# A minibinder at the surface of a bacterial CoA binding protein

The target is a bacterial CoA binding protein.

Target sequence: MTTIAIAFDEAAWIDWTLDRPRRIAVVGLSNREDRDSYKASLYLHESGYEIVPVNPGYSSVMGLKCYPSLHDVPGAVDIVNLFQRPDRVPASVEAAIVLQPKLIWMQLDIVHKQAADQARKAGIGVVMDRCIKIEHQKKLAN

Starting binder: NKVYSKEELQIILDYIRSLWEYGPPRETFKIVQELRKIYGDDVIDYVLDYVMDDFDEVDFEFNQ

Here is the predicted structure of the unmutated complex.
């Protein structure tokens, strides 16, 4: 059985993310409308992406069912999007590896090279220090 | 609505912060829902915002 891997560089993963709507589990998605996690997730939701909020503090976010952890998310997701401080990233990456998304996307100013290497060894793409909303807006402008 | 002292809010905050850092997420969720029944959603949302600020980068250089 042949497994076809998507290109391994970050630019290719960004293009893949943006070429059509994906199902995205968003870890650390705030219920506050003025937070970056909320703004970015709402933008993607309005652009046709399926957003799955993950936050143990809430039963719903953006009017969507919110799950306490990645382990509680029903079905497969394409992307795990992390809005957590770098020191929280390793635990989230460990949980994400079990879920086997195609890509883990660490948002702007969130970088953890060790956790990224761990994800890549598990066959999962990684984007770090990028905002999905910004990249989506840049693609539409072109 | 009942006014909670700084000391009472700090106890709630320390408890939720500990659950966030060390507790299983499903149990954290259940406990937070019980706390909402006790203290009300407004108080717990306020405390959760503080906890989330500790675990999210709320002052990113780029917004929106």
């Amino acid at each position: 059985m042949t497994t076809i891997a998507i290109a391994f560089d970050e630019a290719a993963w960004i293009d893949w993310t943006l070429d059509r709507p994906r199902r995205i589990a968003v870890v650390g998605l705030s219920n506050r409308e003025d937070r970056d996690s909320y703004k970015a997730s709402l933008y993607l939701h309005e652009s046709g992406y399926e957003i799955v909020p993950v936050n143990p503090g809430y039963s719903s976010v953006m009017g969507l069912k919110c799950y306490p952890s990645l382990h509680d998310v029903p079905g497969a997701v394409d992307i795990v999007n992390l809005f957590q401080r770098p020191d929280r990233v390793p635990a989230s990456v460990e949980a994400a590896i079990v879920l086997q998304p195609k890509l883990i996307w660490m948002q702007l100013d969130i970088v953890h090279k060790q956790a990224a290497d761990q994800a890549r060894k598990a066959g999962i793409g990684v984007v770090m220090d990028r905002c999905i909303k910004i990249e989506h807006q840049k693609k539409l402008a072109n | 609505n009942k006014v909670y002292s700084k000391e009472e809010l700090q106890i709630i905050l320390d408890y939720i912060r500990s659950l966030w850092e060390y507790g299983p997420p499903r149990e954290t969720f259940k406990i937070v829902q019980e706390l909402r029944k006790i203290y009300g959603d407004d108080v717990i949302d306020y405390v959760l915002d503080y906890v989330m600020d500790d675990f999210d980068e709320v002052d990113f250089e780029f917004n929106q």

Nothing here is measured in a laboratory: every structure is computed, and each mutation is judged by its predicted effect on the interface.

## Helices 2 and 3 and the adjoining loop

Round 1 makes F29->L/D49->N in the starting binder, the first working design. F29, in helix 2, lies against target P56, Y58, S59 and P68, while D49, in helix 3, touches target R32. With these mutations, the complex is predicted to be far less stable. No reliable binding arrangement emerges, and the pair is dropped. Losing either a broad ring or a negative charge beside an arginine could be responsible.

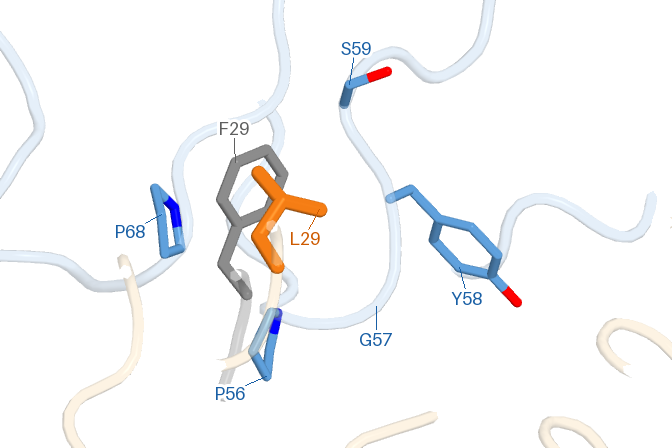
Binder F29->L beside target P56, G57, Y58, S59 and P68, with the old side chain gray, the new one orange and target residues blue. Each close-up shows one of several predicted models, with close polar atoms joined by dashes; only those that persist from model to model count as bonds in the text.

Round 2 tries L48->N/Q64->D. Binder L48, in helix 3, rests on target G57 and Y58, and the terminal Q64 only grazes target K39. The predicted verdict is much worse binding. The binder has no dependable placement. A polar amide in place of a packed leucine seems the likelier cause, though the mutations are not separated.

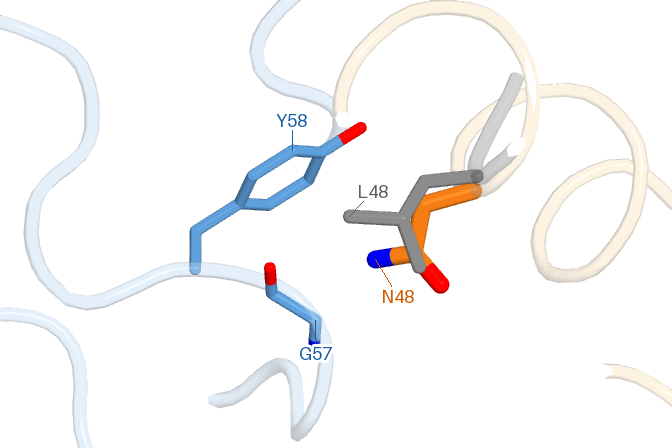
Binder L48->N beside target G57 and Y58.

Round 3 brings R26->Q/D54->P. Binder R26, in helix 2, forms a salt bridge with target D72, and D54, in the loop after helix 3, has a backbone hydrogen bond with target R85. The computed reading is a far worse binder. Its position on the target becomes uncertain. Glutamine cannot form the salt bridge and proline restricts the backbone, so either may be at fault.

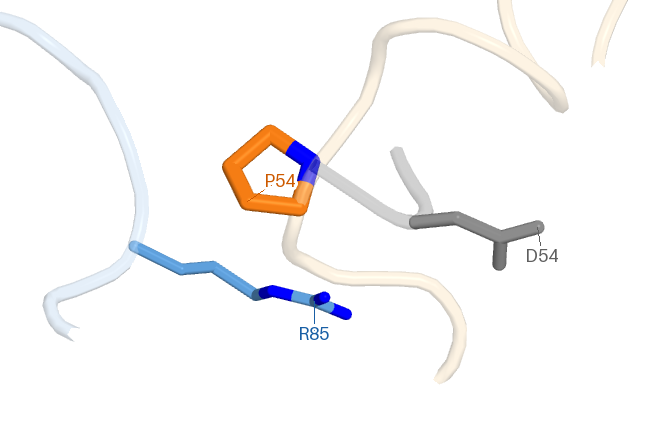
Binder D54->P near target R85, with the variant laid onto the earlier design's pose.

## Helix 1 and the C-terminal loop

Round 4 tests W20->F. This helix 1 tryptophan covers target N55, P56 and G57 and has a backbone hydrogen bond with target R88. Swap in phenylalanine and the binder is expected to bind about as well as the working design, which stays unchanged. F20 keeps only target P56, and the binder shifts. Its D54 trades the backbone bond with target R85 for packing and a salt bridge, while its F60 leaves target D36. The new ion pair may offset the smaller ring's losses.

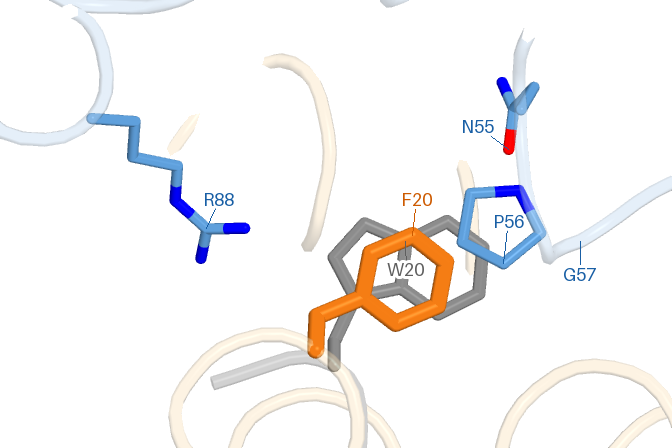
Binder W20->F beside target N55, P56, G57 and R88.

Round 5 makes E21->Q/F60->H. Binder E21, in helix 1, brushes target R88, and F60, in the C-terminal loop, leans on target D36. With both mutations, the modelled complex is about as stable as before, and neither is kept. Q21 has no lasting contact, and H60 makes a backbone hydrogen bond with target D36. Binder D53 and D56 gain backbone bonds with target R85 and Q84 respectively, and binder E57 meets target R35. Contacts along this loop apparently add little.

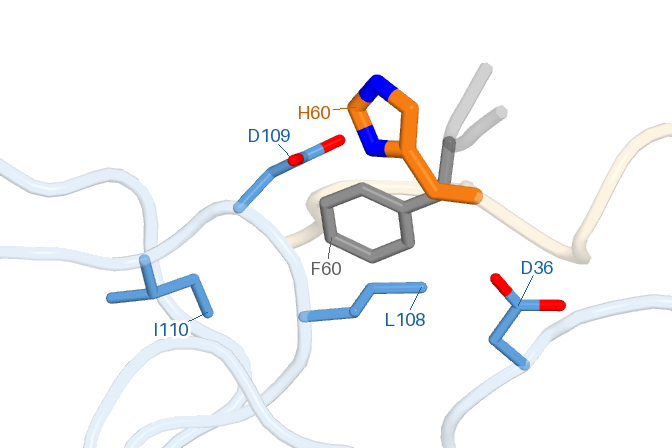
Binder F60->H with target D36, L108, D109 and I110.

Round 6 tries Y46->F/D54->G. Binder Y46, in helix 3, has no consistent target contact, and D54 has its backbone bond with target R85. The predicted verdict is improved binding, and this becomes the working design. F46 now lies against target R32, while G54 only skims target R85. As the binder shifts, its R26 reaches target P68, its R36 meets target Y58, and its Q33 hydrogen-bonds to the backbone of target G57. Binder D49, F55 and F60 lose their contacts with target R32, R88 and D36 respectively. A flexible glycine may let the helices seat better, but the credit cannot be divided between the mutations.

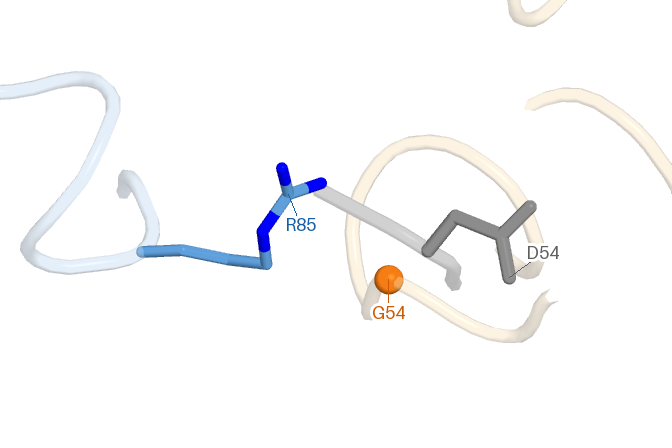
Binder D54->G near target R85.

Round 7 repeats W20->F in this new setting, where W20 still spans target N55, P56 and G57 and bonds to target R88. The computed reading is a worse binder, so tryptophan stays. F20 retains target P56 and the backbone bond with R88 but gives up N55 and G57, and binder V51 loses a backbone bond with target R85. Unlike in round 4, there is no D54 to supply a compensating salt bridge, which may explain the difference.

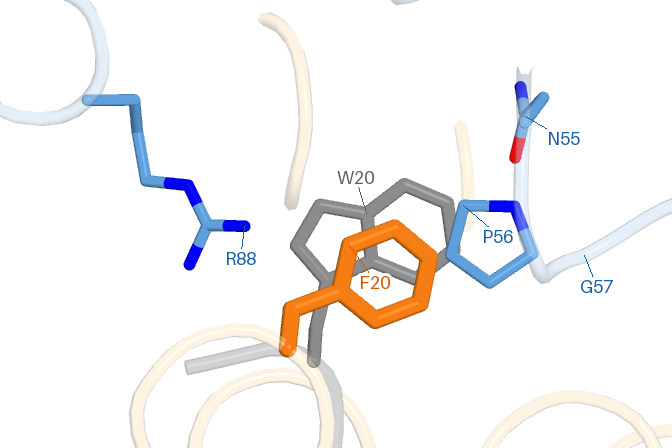
Binder W20->F among target N55, P56, G57 and R88.

## Helix 3 and the target's arginines

Round 8 tests M52->A in helix 3, where the methionine sits against target G28 and S30. Swap in alanine and the binder is predicted to end up stronger, so A52 is carried forward. It makes a backbone hydrogen bond with target R85, while binder R26 loses its packing against target D72 but keeps the salt bridge. Trimming a long side chain plausibly lets this end of the helix approach more closely.

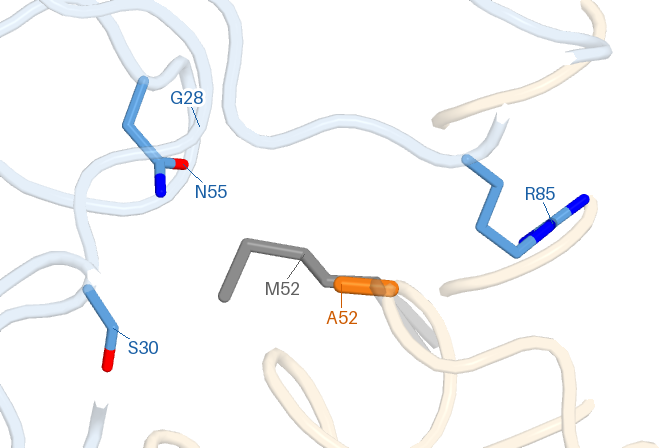
Binder M52->A with target G28, S30, N55 and R85.

Round 9 makes F46->D/D49->T. Binder F46 by now only brushes target R32, whereas D49 hydrogen-bonds to target S30, forms salt bridges with target R32 and R35, and rests against R35. With this pair, the complex is expected to be much less stable. No credible arrangement is found. Threonine cannot replace those ion pairs, and an acid at 46 appears not to compensate, or does harm of its own.

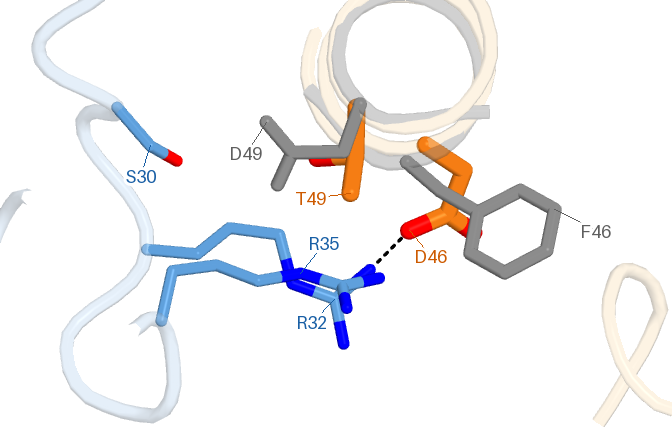
Binder F46->D/D49->T near target S30, R32 and R35.

Round 10 tries R26->K/G54->V. Binder R26 lies on target P68 and pairs with target D72, and G54 is just within reach of target R85. The predicted verdict is sharply worsened binding. The binder's placement is unresolved. Lysine keeps the positive charge, so suspicion falls more on valine, whose branched side chain limits the shapes a loop can take.

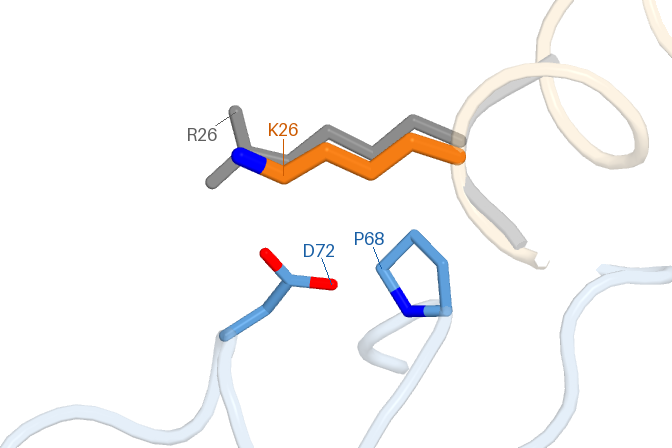
Binder R26->K beside target P68 and D72.

Round 11 brings V32->S/F46->E. Binder V32, in helix 2, sits on target G57, and F46 lightly touches target R32. The computed reading is a much poorer binder. There is no trustworthy complex to inspect. Both mutations exchange a hydrophobic group for a polar one, which could weaken the cover over the target's glycine or the packing between the binder's own helices.

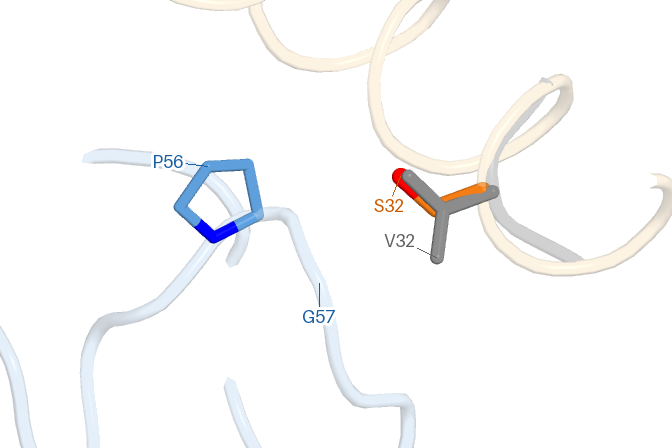
Binder V32->S beside target P56 and G57.

Round 12 tests D49->P, at the aspartate that engages target S30, R32 and R35. Swap in proline and the binder is predicted to be far weaker. It finds no settled position. Proline removes the charge and probably distorts helix 3 as well, so the result cannot be assigned to the salt bridges alone.

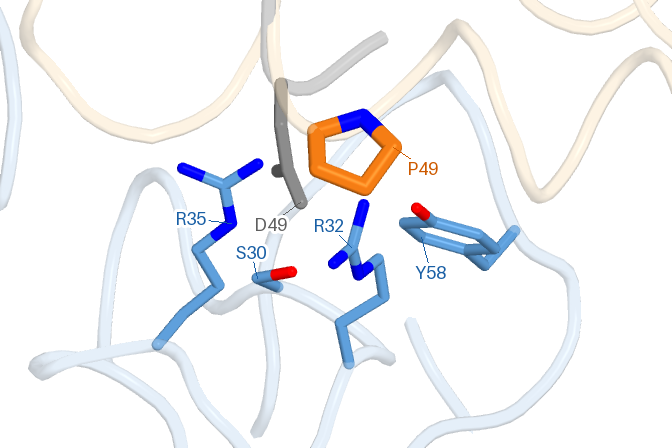
Binder D49->P near target S30, R32, R35 and Y58.

Round 13 makes R26->K/A52->P. Binder R26 contacts target P68 and D72, and A52 has its backbone bond with target R85. With these mutations, the modelled complex is far less stable. Its geometry is again uncertain. Proline lacks the amide hydrogen that helical bonding uses, making it the more plausible cause, although lysine is not cleared.

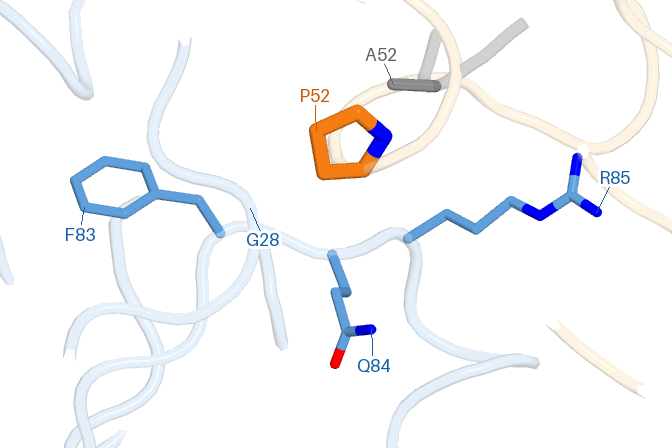
Binder A52->P with target G28, F83, Q84 and R85.

Round 14 tries G54->D, restoring the original residue where glycine just grazes target R85. The predicted verdict is much worse binding. No reliable arrangement remains, even though the starting binder accommodates this aspartate. Glycine's slight contact does not explain so large an effect. With F46 and A52 present, the loop may need glycine's small size or backbone freedom.

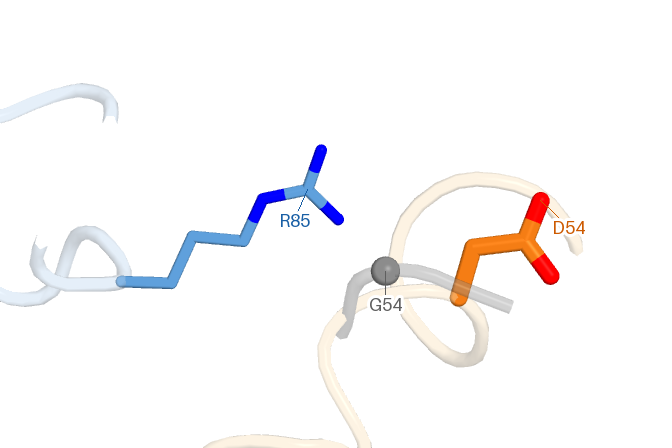
Binder G54->D near target R85.

## The patch around target P56

Round 15 brings R26->Y/F29->D. Binder R26 contacts target P68 and D72, and F29 covers target P56, Y58, S59 and P68. The computed reading is a far worse binder. It cannot be placed with any certainty. The pair removes a salt bridge and puts a charge against the target's prolines, and either could be costly.

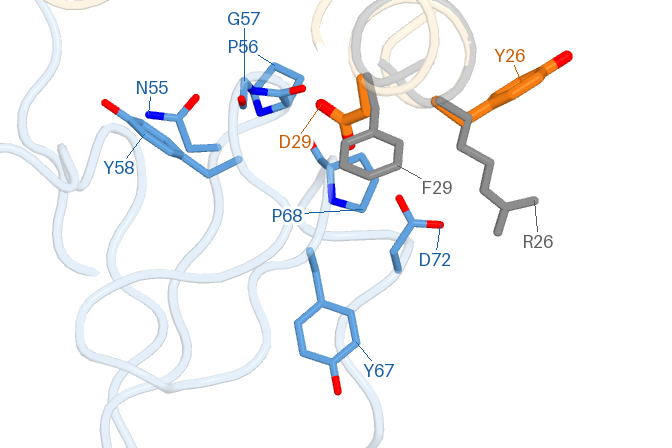
Binder R26->Y/F29->D, laid onto the earlier design's pose, with target N55, P56, G57, Y58, Y67, P68 and D72.

Round 16 tests F29->I alone, at the same ring over target P56, Y58, S59 and P68. Swap in isoleucine and the binder is expected to be much weaker. No convincing complex forms in the prediction. Hydrophobicity alone seems insufficient here: a flat ring can lie against proline in a way that a branched side chain cannot.

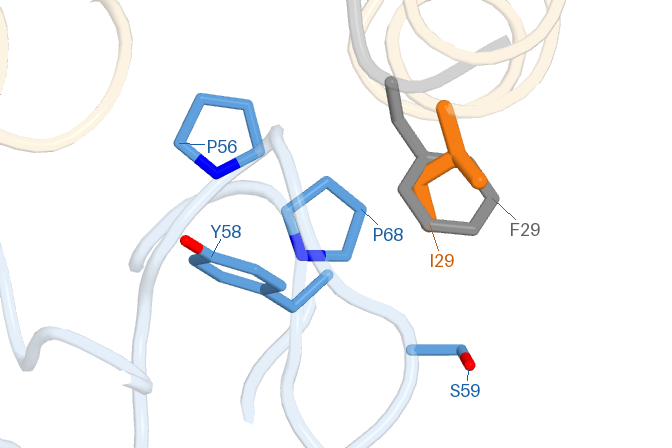
Binder F29->I beside target P56, Y58, S59 and P68.

Round 17 makes W20->F/R26->K. Binder W20 now rests on target P56, G57 and R88, and R26 contacts target P68 and D72. With both mutations, the complex is predicted to be about as stable as before, and the working design stands. F20 holds only target P56, while K26 preserves both the P68 contact and the D72 salt bridge. Lysine's tolerance here points toward G54->V and A52->P as the trouble in rounds 10 and 13. The cost of phenylalanine at 20 seems to depend on the surrounding sequence.

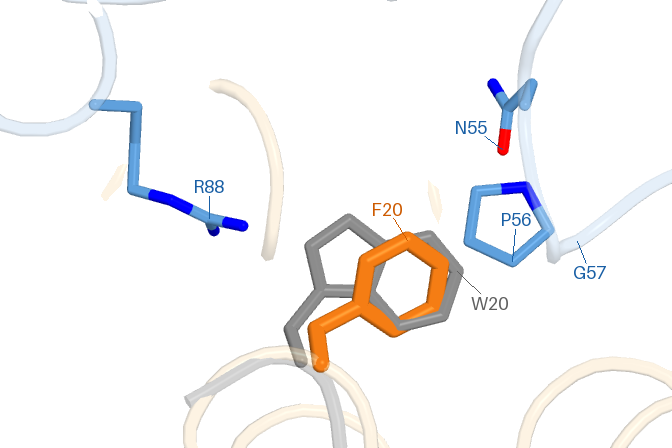
Binder W20->F alongside target N55, P56, G57 and R88.

Round 18 tries E21->D/F29->H. Binder E21 has no persistent target contact, and F29 lies over target P56, Y58, S59 and P68. The predicted verdict is improved binding, and the pair enters the working design. D21 forms a salt bridge with target R88. H29 stays against target P56, S59 and P68 and hydrogen-bonds to the backbone of P56 and Y58, while binder A52 loses its bond with target R85. Histidine seems to offer the flat shape that leucine, isoleucine and aspartate lack, along with polar ring atoms, but the gain could come from either mutation.

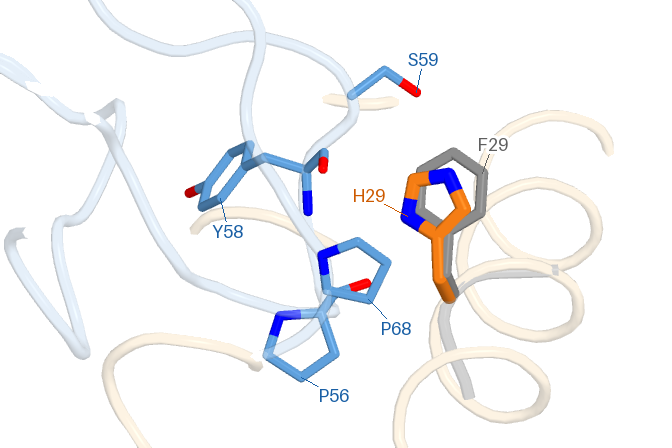
Binder F29->H beside target P56, Y58, S59 and P68.

Round 19 brings W20->Y/L48->N. Binder W20 covers target P56 and G57 and has a backbone bond with target R88, and L48 rests on target G57 and Y58. The computed reading is a far worse binder. Its placement is no longer dependable. L48->N also appears in the round 2 collapse, and a smaller ring at 20 has been less damaging, so leucine's loss is the likelier cause, though it is never tested alone.

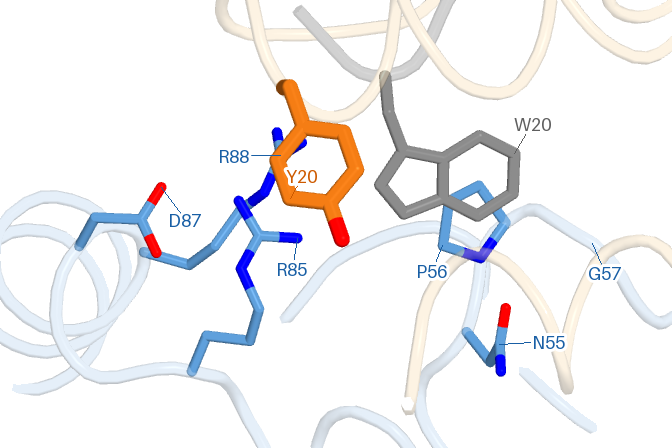
Binder W20->Y, laid onto the earlier design's pose, with target N55, P56, G57, R85, D87 and R88.

## What the target asks of a binder

The best design is that of round 18, carrying E21->D/F29->H/Y46->F/M52->A/D54->G. It is predicted to bind far better than the starting binder, and its interface is modelled with confidence.

Best design: NKVYSKEELQIILDYIRSLWDYGPPRETHKIVQELRKIYGDDVIDFVLDYVADGFDEVDFEFNQ

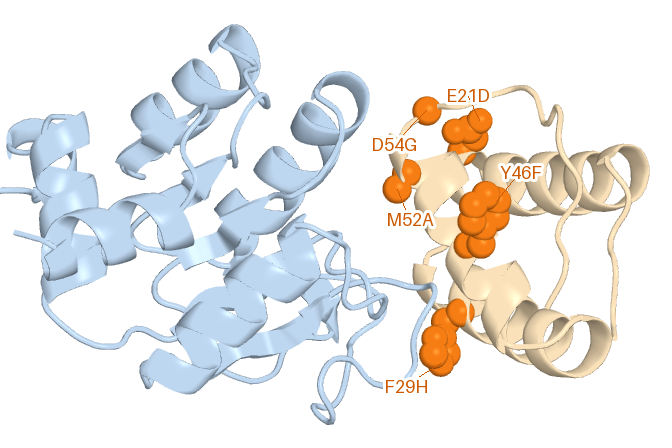
The whole final complex, with the target pale blue, the binder pale orange and the side chains that differ from the start as orange spheres.

The predictions favor close cover of the target loop from P56 to S59 and of nearby P68. Binder position 29 suits a flat ring, histidine or phenylalanine. Position 20 suits tryptophan, with phenylalanine tolerated in some settings. Binder V32 and L48 supply hydrophobic packing, P25 and T28 meet the target's prolines, and Q33 and R36 hydrogen-bond to the backbone of target G57.

Around this patch, the predictions favor complementary charges: arginine or lysine at binder position 26 for target D72, and aspartates at 21 for target R88, at 49 for target R32 and R35, and at 53 for target R35. Near target R85, they favor a small alanine at binder position 52 and glycine at 54.

They disfavor isoleucine at binder position 29, proline at 49, and aspartate at 54 once F46 and A52 are in place. On the weaker evidence of paired mutations, they also argue against leucine or aspartate at 29, polar replacements at 32 and 48, acids at 46, uncharged residues at 26 and 49, proline at 52, and proline or valine at 54.